The surface covered by the binder combined strand residues, flexible-looking loops rich in glycine and proline, and a helix near the C-terminus of the target, the copper chaperone PCu(A)C from a Gemmatimonadota bacterium. The binder was a helical miniprotein of 68 residues. All structures and outcomes described here were predicted by computation, and none was measured.

Target sequence: MRRVLLALGLAAACTGSDPLLERVRSAEVTIGDLDVARAYALPPFTDAPMPLYLTVTNRGATADTLVAVRGGEGFPAPMMHGSGMGMLDALPVPAGGALRLEPGALHLMFDPPLPPVARGDSIAVTLTFRRAGSVTIWAPVIGYDEVDAVREE

Starting binder sequence: MESKKEKKFKKRLKEFMELAKEFVKEGKGEEFLEIIRKAAKEYKDSDASRILWNLYHIVLIYIYREER

Predicted structure:
């Protein structure tokens, strides 16, 4: 088991130039005053849900709210979760601030059953904001050992 | 902005991760993950299950970091 875990991580040794990780770092979609960026997912382990993380930045003077999330073809709708709370119906995006979905904090989860997912795949997620409307971002699937290379500080 | 529940969770998360680190130090990281997974499945469709899956993922991230 430990050798298999190491094999999943080896390709990321030169993380600064990895095209997959650069896709995460540079990926961005804009809707109204909102930027949705740094989306990535981690491959589901056994029968665990698949987590997906991203950041929404609000450049505007009016707060918005993430009120719905949908998955792409073949995937269930993911659920919004708080770090110390279960499912959440909506997530605020403060005026001039950000909504950050990060491991151990707020996040999205896709419940099994899921299609096969491997590093390098892209997961579509469509976010619906109360004010800005709906936008789709593609989240690359990266390895568990690659999170530090794409995480915001 | 952090809710009251999120602040309490962050405090408990630090305690939980110290336990996870002890399991990993003893070579029992996969055993610890299995404990979390079984508990999350036992409490299926509850807030507790969702919190446990969040913990599962951060323990996985920690284990992979330590094995690089």
């Amino acid at each position: 088991m430990r050798r298999v875990l190491l094999a999943l991580g080896l390709a990321a040794a030169c993380t600064g130039s990895d095209p997959l990780l650069e896709r995460v770092r540079s990926a961005e979609v804009t809707i109204g005053d909102l930027d949705v960026a740094r989306a990535y997912a981690l491959p589901p382990f056994t029968d665990a849900p698949m987590p997906l993380y991203l950041t929404v930045t609000n450049r505007g003077a009016t707060a918005d709210t993430l009120v719905a999330v949908r998955g792409g073809e073949g995937f269930p709708a993911p659920m919004m979760h708080g770090s110390g709370m279960g499912m959440l119906d909506a997530l605020p995006v403060p005026a001039g601030g950000a909504l950050r979905l990060e491991p151990g904090a707020l996040h999205l989860m896709f419940d099994p059953p899921l299609p096969p997912v491997a590093r390098g795949d892209s997961i579509a997620v469509t976010l619906t904001f109360r004010r800005a409307g709906s936008v789709t971002i593609w989240a690359p699937v990266i390895g568990y050992d690659e999170v530090d290379a794409v995480r915001e500080e | 902005m952090e809710s009251k529940k999120e602040k309490k969770f962050k405090k408990r998360l630090k305690e939980f991760m110290e336990l996870a680190k002890e399991f990993v130090k003893e070579g029992k990281g996969e055993e610890f993950l299995e404990i979390i997974r079984k508990a999350a499945k036992e409490y299926k469709d509850s807030d507790a299950s969702r919190i446990l899956w969040n913990l599962y993922h951060i323990v996985l991230i920690y284990i992979y970091r330590e094995e690089r």

In the starting model, the binder's third helix supplied most of the contacts, running from target His81 past Pro49 and Phe45 to Asp148. Its first helix lay against target Ser83 to Met85, and its second met target Asp47. Each mutant was made from, and compared with, the best design so far, termed the incumbent.

The binder bearing F9L+W53Q+R68E was predicted to stick to the target far less well than the starting design. No reliable pose emerged. Binder Phe9 had rested on target Ser83 and Gly84, and Trp53 on target Ala48, Pro49 and Met109, while Arg68 had no stable partner. Replacing a broad indole with a polar amide may have been costly, but that mutation was not tested alone.

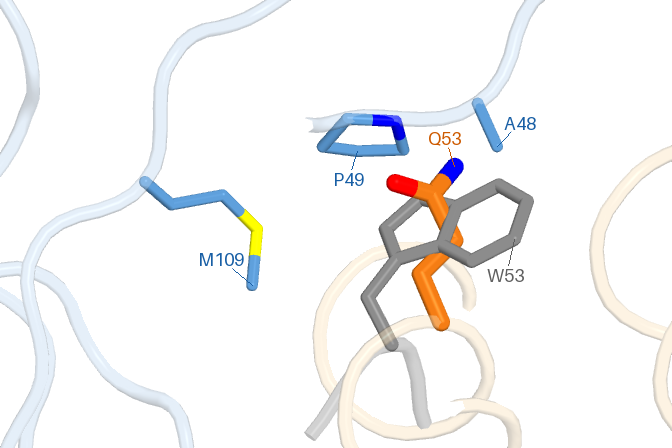
W53Q beside target Ala48, Pro49 and Met109, with the old side chain in gray, the new one in orange and target residues in blue. Dashes in these pictures mark polar contacts in a single prediction; the text goes by what most predictions agree on, which may be fewer bonds.

With R50Y+I51F+L60I, the predicted affinity rose, and this mutant became the incumbent. Binder Tyr50 gave up the arginine's salt bridge to target Asp111 but lay against His81 and Gly86, a surface plausibly suited to a flat ring. Phe51 only grazed target Gly84, and Ile60 kept the leucine's contacts with target Phe45 and Tyr144. Binder Tyr56 also gained a hydrogen bond to target Thr46.

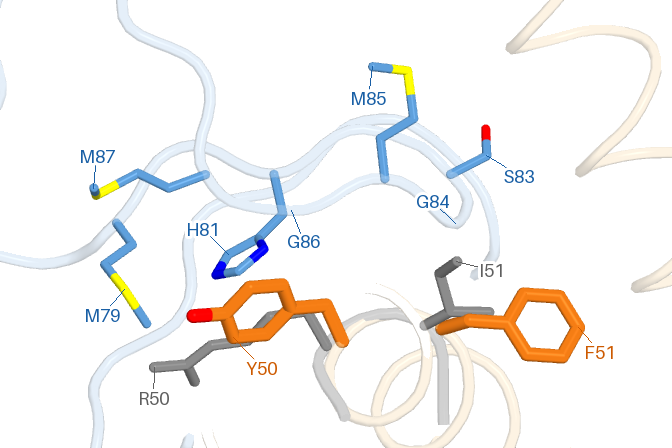
R50Y and I51F near target His81, Gly84 and Gly86.

K5F+I61M+Y64N was predicted to be strongly detrimental to binding. The mutant could not be placed with confidence. Binder Lys5 had touched target Met85, Ile61 had fitted among target Leu42, Pro103 and Val147, and Tyr64 had covered target Tyr144 and Asp145. Disturbance of the hydrophobic cluster around Ile61 was one possible cause.

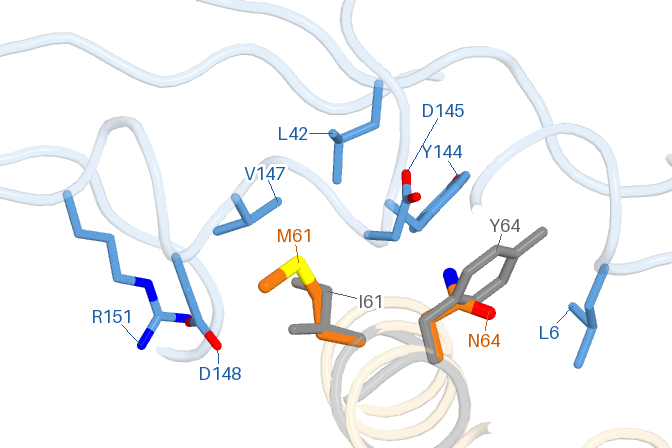
I61M and Y64N, overlaid on the incumbent's pose, near target Leu42, Tyr144, Asp145 and Val147.

H57N likely made the binder much looser than the incumbent. Binder His57 had hydrogen-bonded to the backbone of target Pro49 and packed against Pro51, Met109 and Tyr144. The smaller asparagine lost the bond and only brushed these neighbours, suggesting that the imidazole provided both reach and packing in this setting.

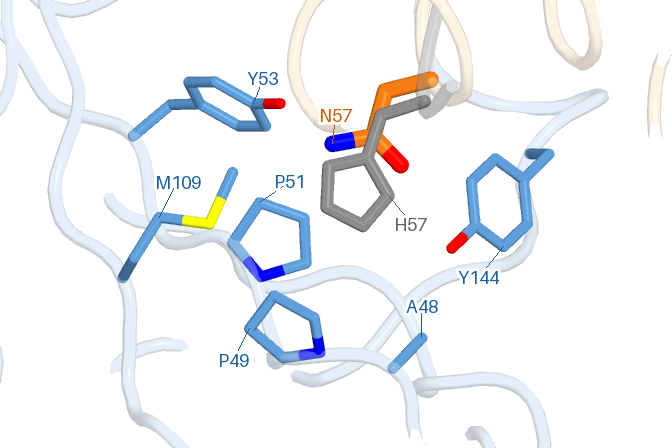
H57N among target Pro49, Pro51, Met109 and Tyr144.

The mutant carrying E30V+W53F+I60M was predicted to hold the target much more weakly. Binder position 30 remained without a partner, and Phe53 still met target Ala48 and Pro49, but Met60 kept only Tyr144 and lost Phe45. Binder Arg37 lost its salt bridge to target Asp47, and Tyr56 its hold on Thr46 and Ala48, pointing to a general loosening along that target loop.

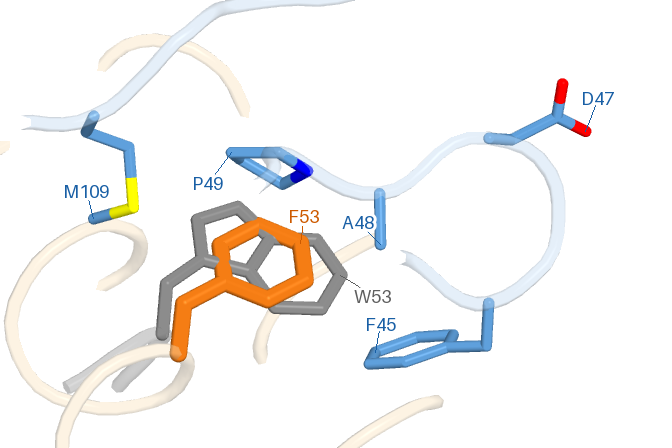
W53F beside target Phe45, Ala48 and Pro49.

With W53F+H57F+I60W, the computed affinity fell steeply. No dependable pose was obtained. The mutations altered three consecutive turns of the binder's third helix, which had faced target Pro49, Pro51 and Phe45. Phenylalanine could not supply the hydrogen bond of His57, and tryptophan may have been too bulky at position 60.

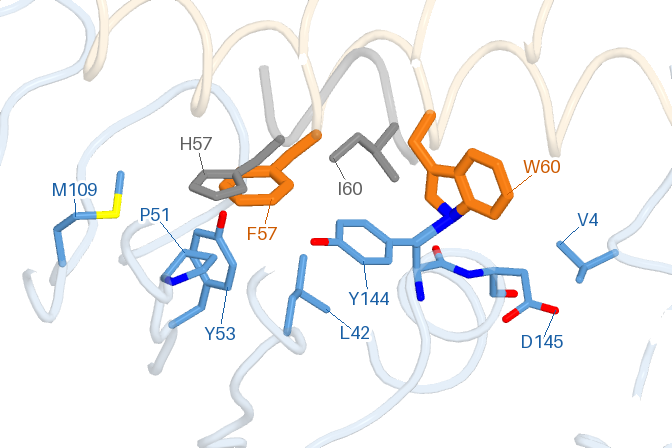
H57F and I60W near target Pro51, Met109 and Tyr144.

L13M+E30L+I61P was likely very harmful to binding. Binder Met13 still touched target Gly104, and Leu30 had no steady partner. Pro61, however, abandoned target Leu42, Pro103 and Val147 for Tyr144, and the binder shifted. Proline lacks the amide hydrogen that a helix needs, making it the most plausible cause.

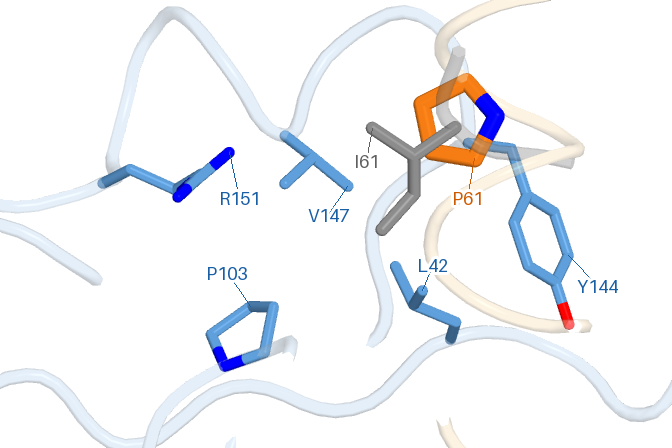
I61P near target Leu42, Pro103, Tyr144 and Val147.

L33I left the binder neither tighter nor looser in the prediction and was not retained. Binder Leu33 had only skimmed target Phe45, and isoleucine made no stable contact. Binder Tyr56 lost its contacts with target Phe45 and Thr46 at no evident cost.

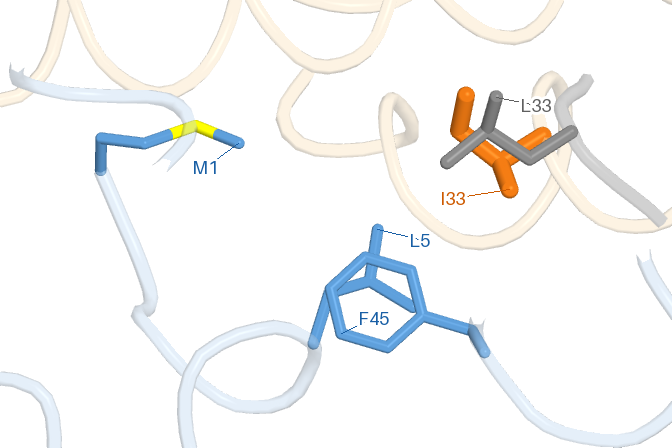
L33I near target Phe45.

The binder bearing E6Q+K41Y+Y64A was predicted to stick better and replaced the incumbent. Binder Gln6 settled against target Ser83, which the glutamate had scarcely reached. Tyr41 exchanged the lysine's salt bridge with target Asp47 for a hydrogen bond to its backbone, while still packing against it. Ala64 kept contact with target Tyr144 and Asp145, so a large ring appeared unnecessary there. The gain could not be assigned to one mutation.

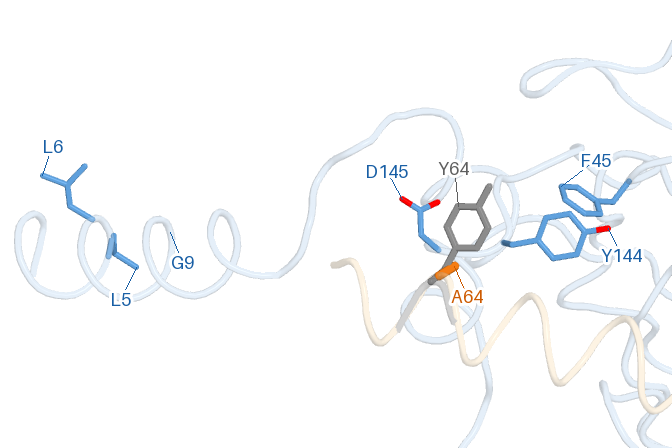
Y64A beside target Tyr144 and Asp145.

With H57N, now in the new incumbent, the predicted affinity dropped sharply. The binder again lost its hydrogen bond to target Pro49, and the asparagine made only glancing contact with target Pro51, Tyr53 and Tyr144. The pose shifted, and the salt bridge from binder Arg37 to target Asp47 broke.

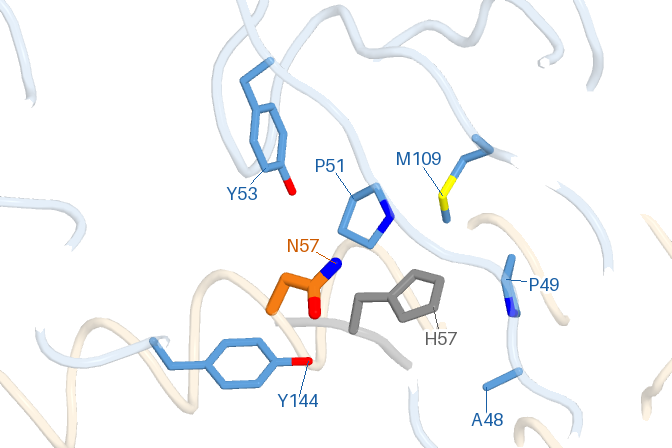
H57N near target Pro49, Pro51, Tyr53 and Tyr144.

Y56L+H57N+I58L was likely neutral for binding, and the incumbent stood. Binder Leu56 kept target Phe45 but lost Thr46 and Ala48, while Leu58 reached target Gly104 as well as Pro103. Asn57 still lacked the bond to target Pro49, yet now packed against Pro51. The flanking leucines may have let it seat better, so the cost of losing histidine appeared to depend on its neighbours.

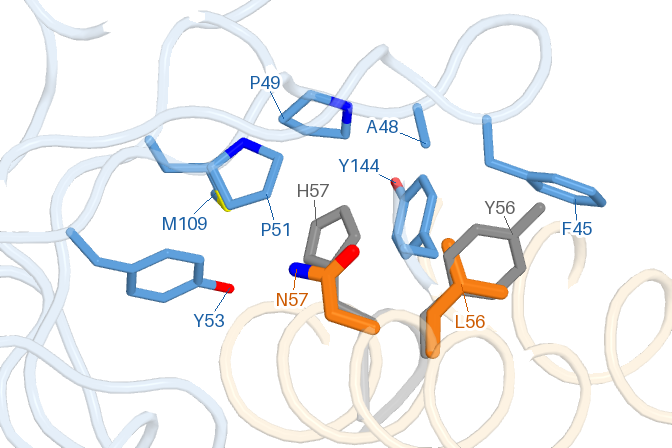
H57N and Y56L near target Phe45, Ala48, Pro49 and Pro51.

E18K+N54D+L55I likely made the binder neither tighter nor looser and was set aside. Binder positions 18 and 55 had no steady target contact before or after. Asn54 had hydrogen-bonded to the backbone of target Gly104 and Ala105, as an aspartate carboxylate cannot do with carbonyls. In a shifted pose, Asp54 instead bonded to target His107 and touched Ser83, which perhaps compensated.

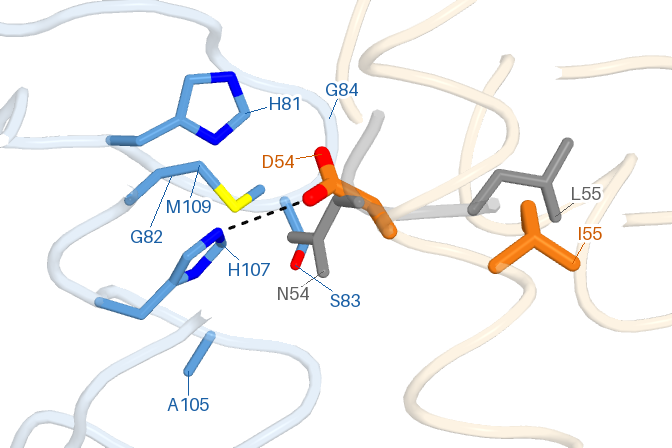
N54D and L55I near target Ser83, Ala105 and His107.

The binder bearing E30Q+Y41K+I60G was predicted to stick less well than the incumbent. Binder Gln30 had no partner, and Lys41 regained the salt bridge to target Asp47 at the expense of the backbone bond. Gly60 lost target Phe45 and barely reached Tyr144. Glycine both removes hydrophobic packing and tends to destabilize helices, either of which could have contributed.

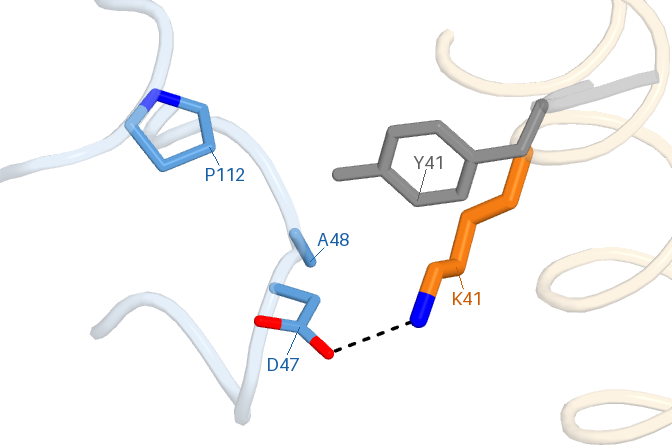
Y41K beside target Asp47 and Ala48.

With F9Y, the predicted affinity rose, and the mutation was carried forward. Binder Tyr9 kept the phenylalanine's contacts with target Ser83 and Gly84 and extended them to Gly82. The added hydroxyl presumably suited the exposed backbone of this loop, although no new hydrogen bond was seen.

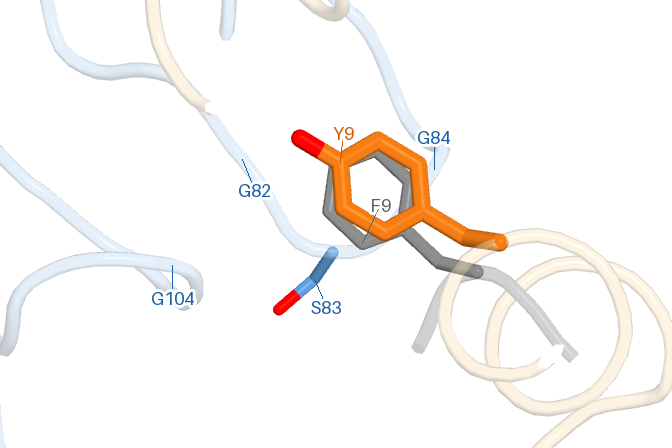
F9Y against target Gly82, Ser83 and Gly84.

E30Q was likely neutral for binding and was not adopted. In the current incumbent, binder Glu30 formed a salt bridge with target Arg3, whereas glutamine merely brushed target Phe45. The ion pair therefore seemed to contribute little.

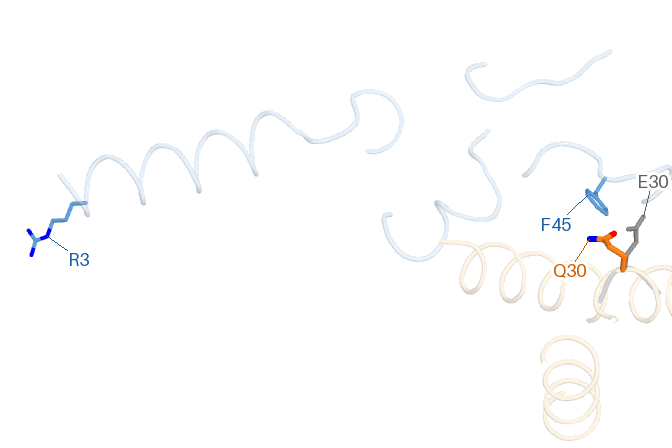
E30Q near target Arg3 and Phe45.

Y9F+Y41K+L55I likely made the binder far looser. Binder Phe9 lost target Gly82, Lys41 traded the backbone bond to target Asp47 for a salt bridge, and Ile55 made no steady contact. Binder Asn54 also lost its bond to target Ala105. The result agreed with the benefit of Tyr9, but did not isolate the role of Tyr41.

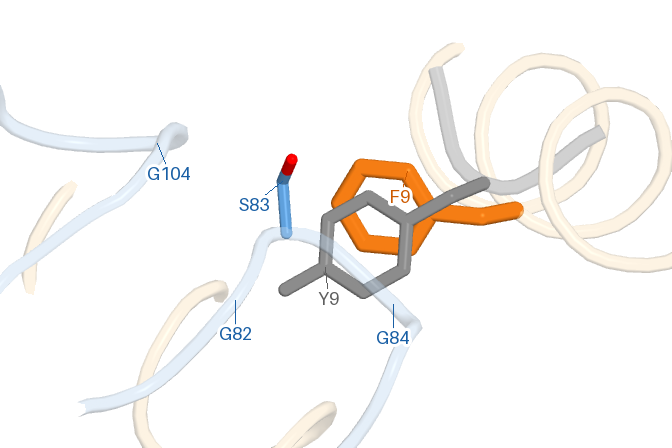
Y9F against target Gly82, Ser83 and Gly84.

The mutant carrying L33F+D47E+R65E was predicted to hold the target less well. Binder Phe33 lost the leucine's contact with target Phe45, while binder Glu47 gained a hydrogen bond to the backbone of target Gly86. Glu65 paired with target Arg151 and bonded to the backbone of Asp148, but placed a like charge beside that aspartate, formerly the partner of Arg65. This repulsion, or weakened contacts with target Thr46 to Ala48, may have outweighed the new bonds.

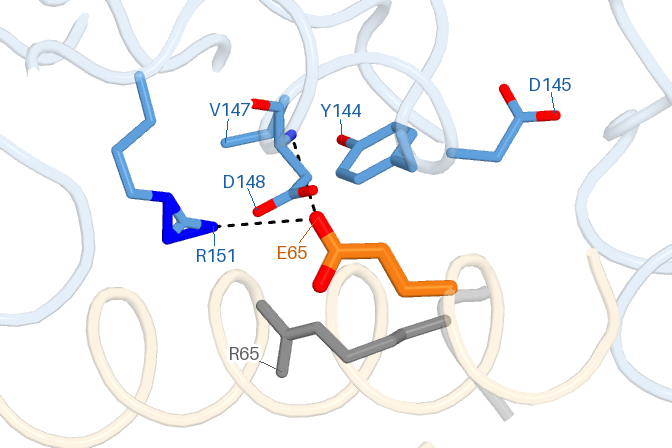
R65E near target Asp148 and Arg151.

With Q6D, the predicted affinity stayed about where it was, and Gln6 was kept. Binder Asp6 exchanged packing on target Ser83 for a hydrogen bond to the backbone of Gly84, apparently an even trade.

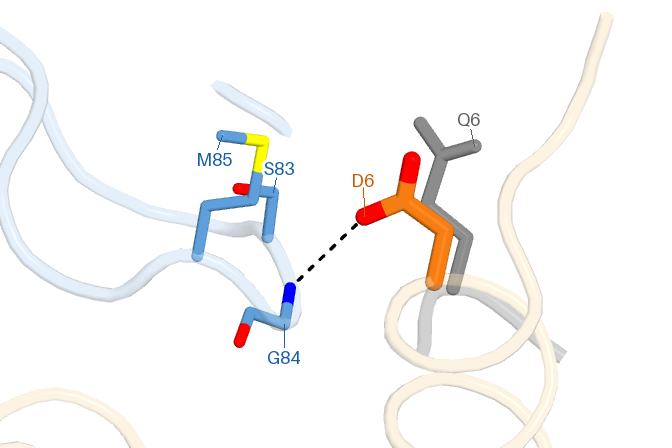
Q6D beside target Ser83, Gly84 and Met85.

The best design overall was the F9Y mutant, which carried E6Q+F9Y+K41Y+R50Y+I51F+L60I+Y64A relative to the start. It had a confidently modelled interface and was predicted to bind far better than the starting design.

Final binder sequence: MESKKQKKYKKRLKEFMELAKEFVKEGKGEEFLEIIRKAAYEYKDSDASYFLWNLYHIVIIYIAREER

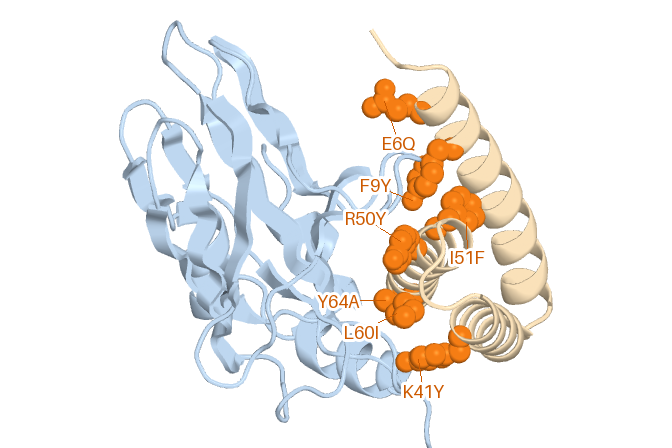
The final complex, with the target in pale blue, the binder in pale orange and side chains that differ from the start as orange spheres.

Taken together, the predictions favored an interface carried by the binder's third helix, with Trp53 over target Ala48 and Pro49, His57 bonded to the Pro49 backbone, and branched aliphatic side chains at 60 and 61 against target Phe45, Tyr144, Leu42 and Val147. Support for His57 came from single mutations, although asparagine was tolerated alongside Leu56 and Leu58. Support for positions 53, 60 and 61 came only from combinations.

Around this core, the predictions favored tyrosines against target loops, most clearly at binder position 9 and, less certainly, at 41 and 50. Alanine sufficed at 64, polar alternatives were tolerated at 6, 30 and 54, and Arg65 complemented target Asp148. They disfavored mutants that shrank Trp53, replaced His57 alone with asparagine, put glycine, proline, methionine or tryptophan at the sites tested at 60 and 61, or brought a negative charge next to target Asp148.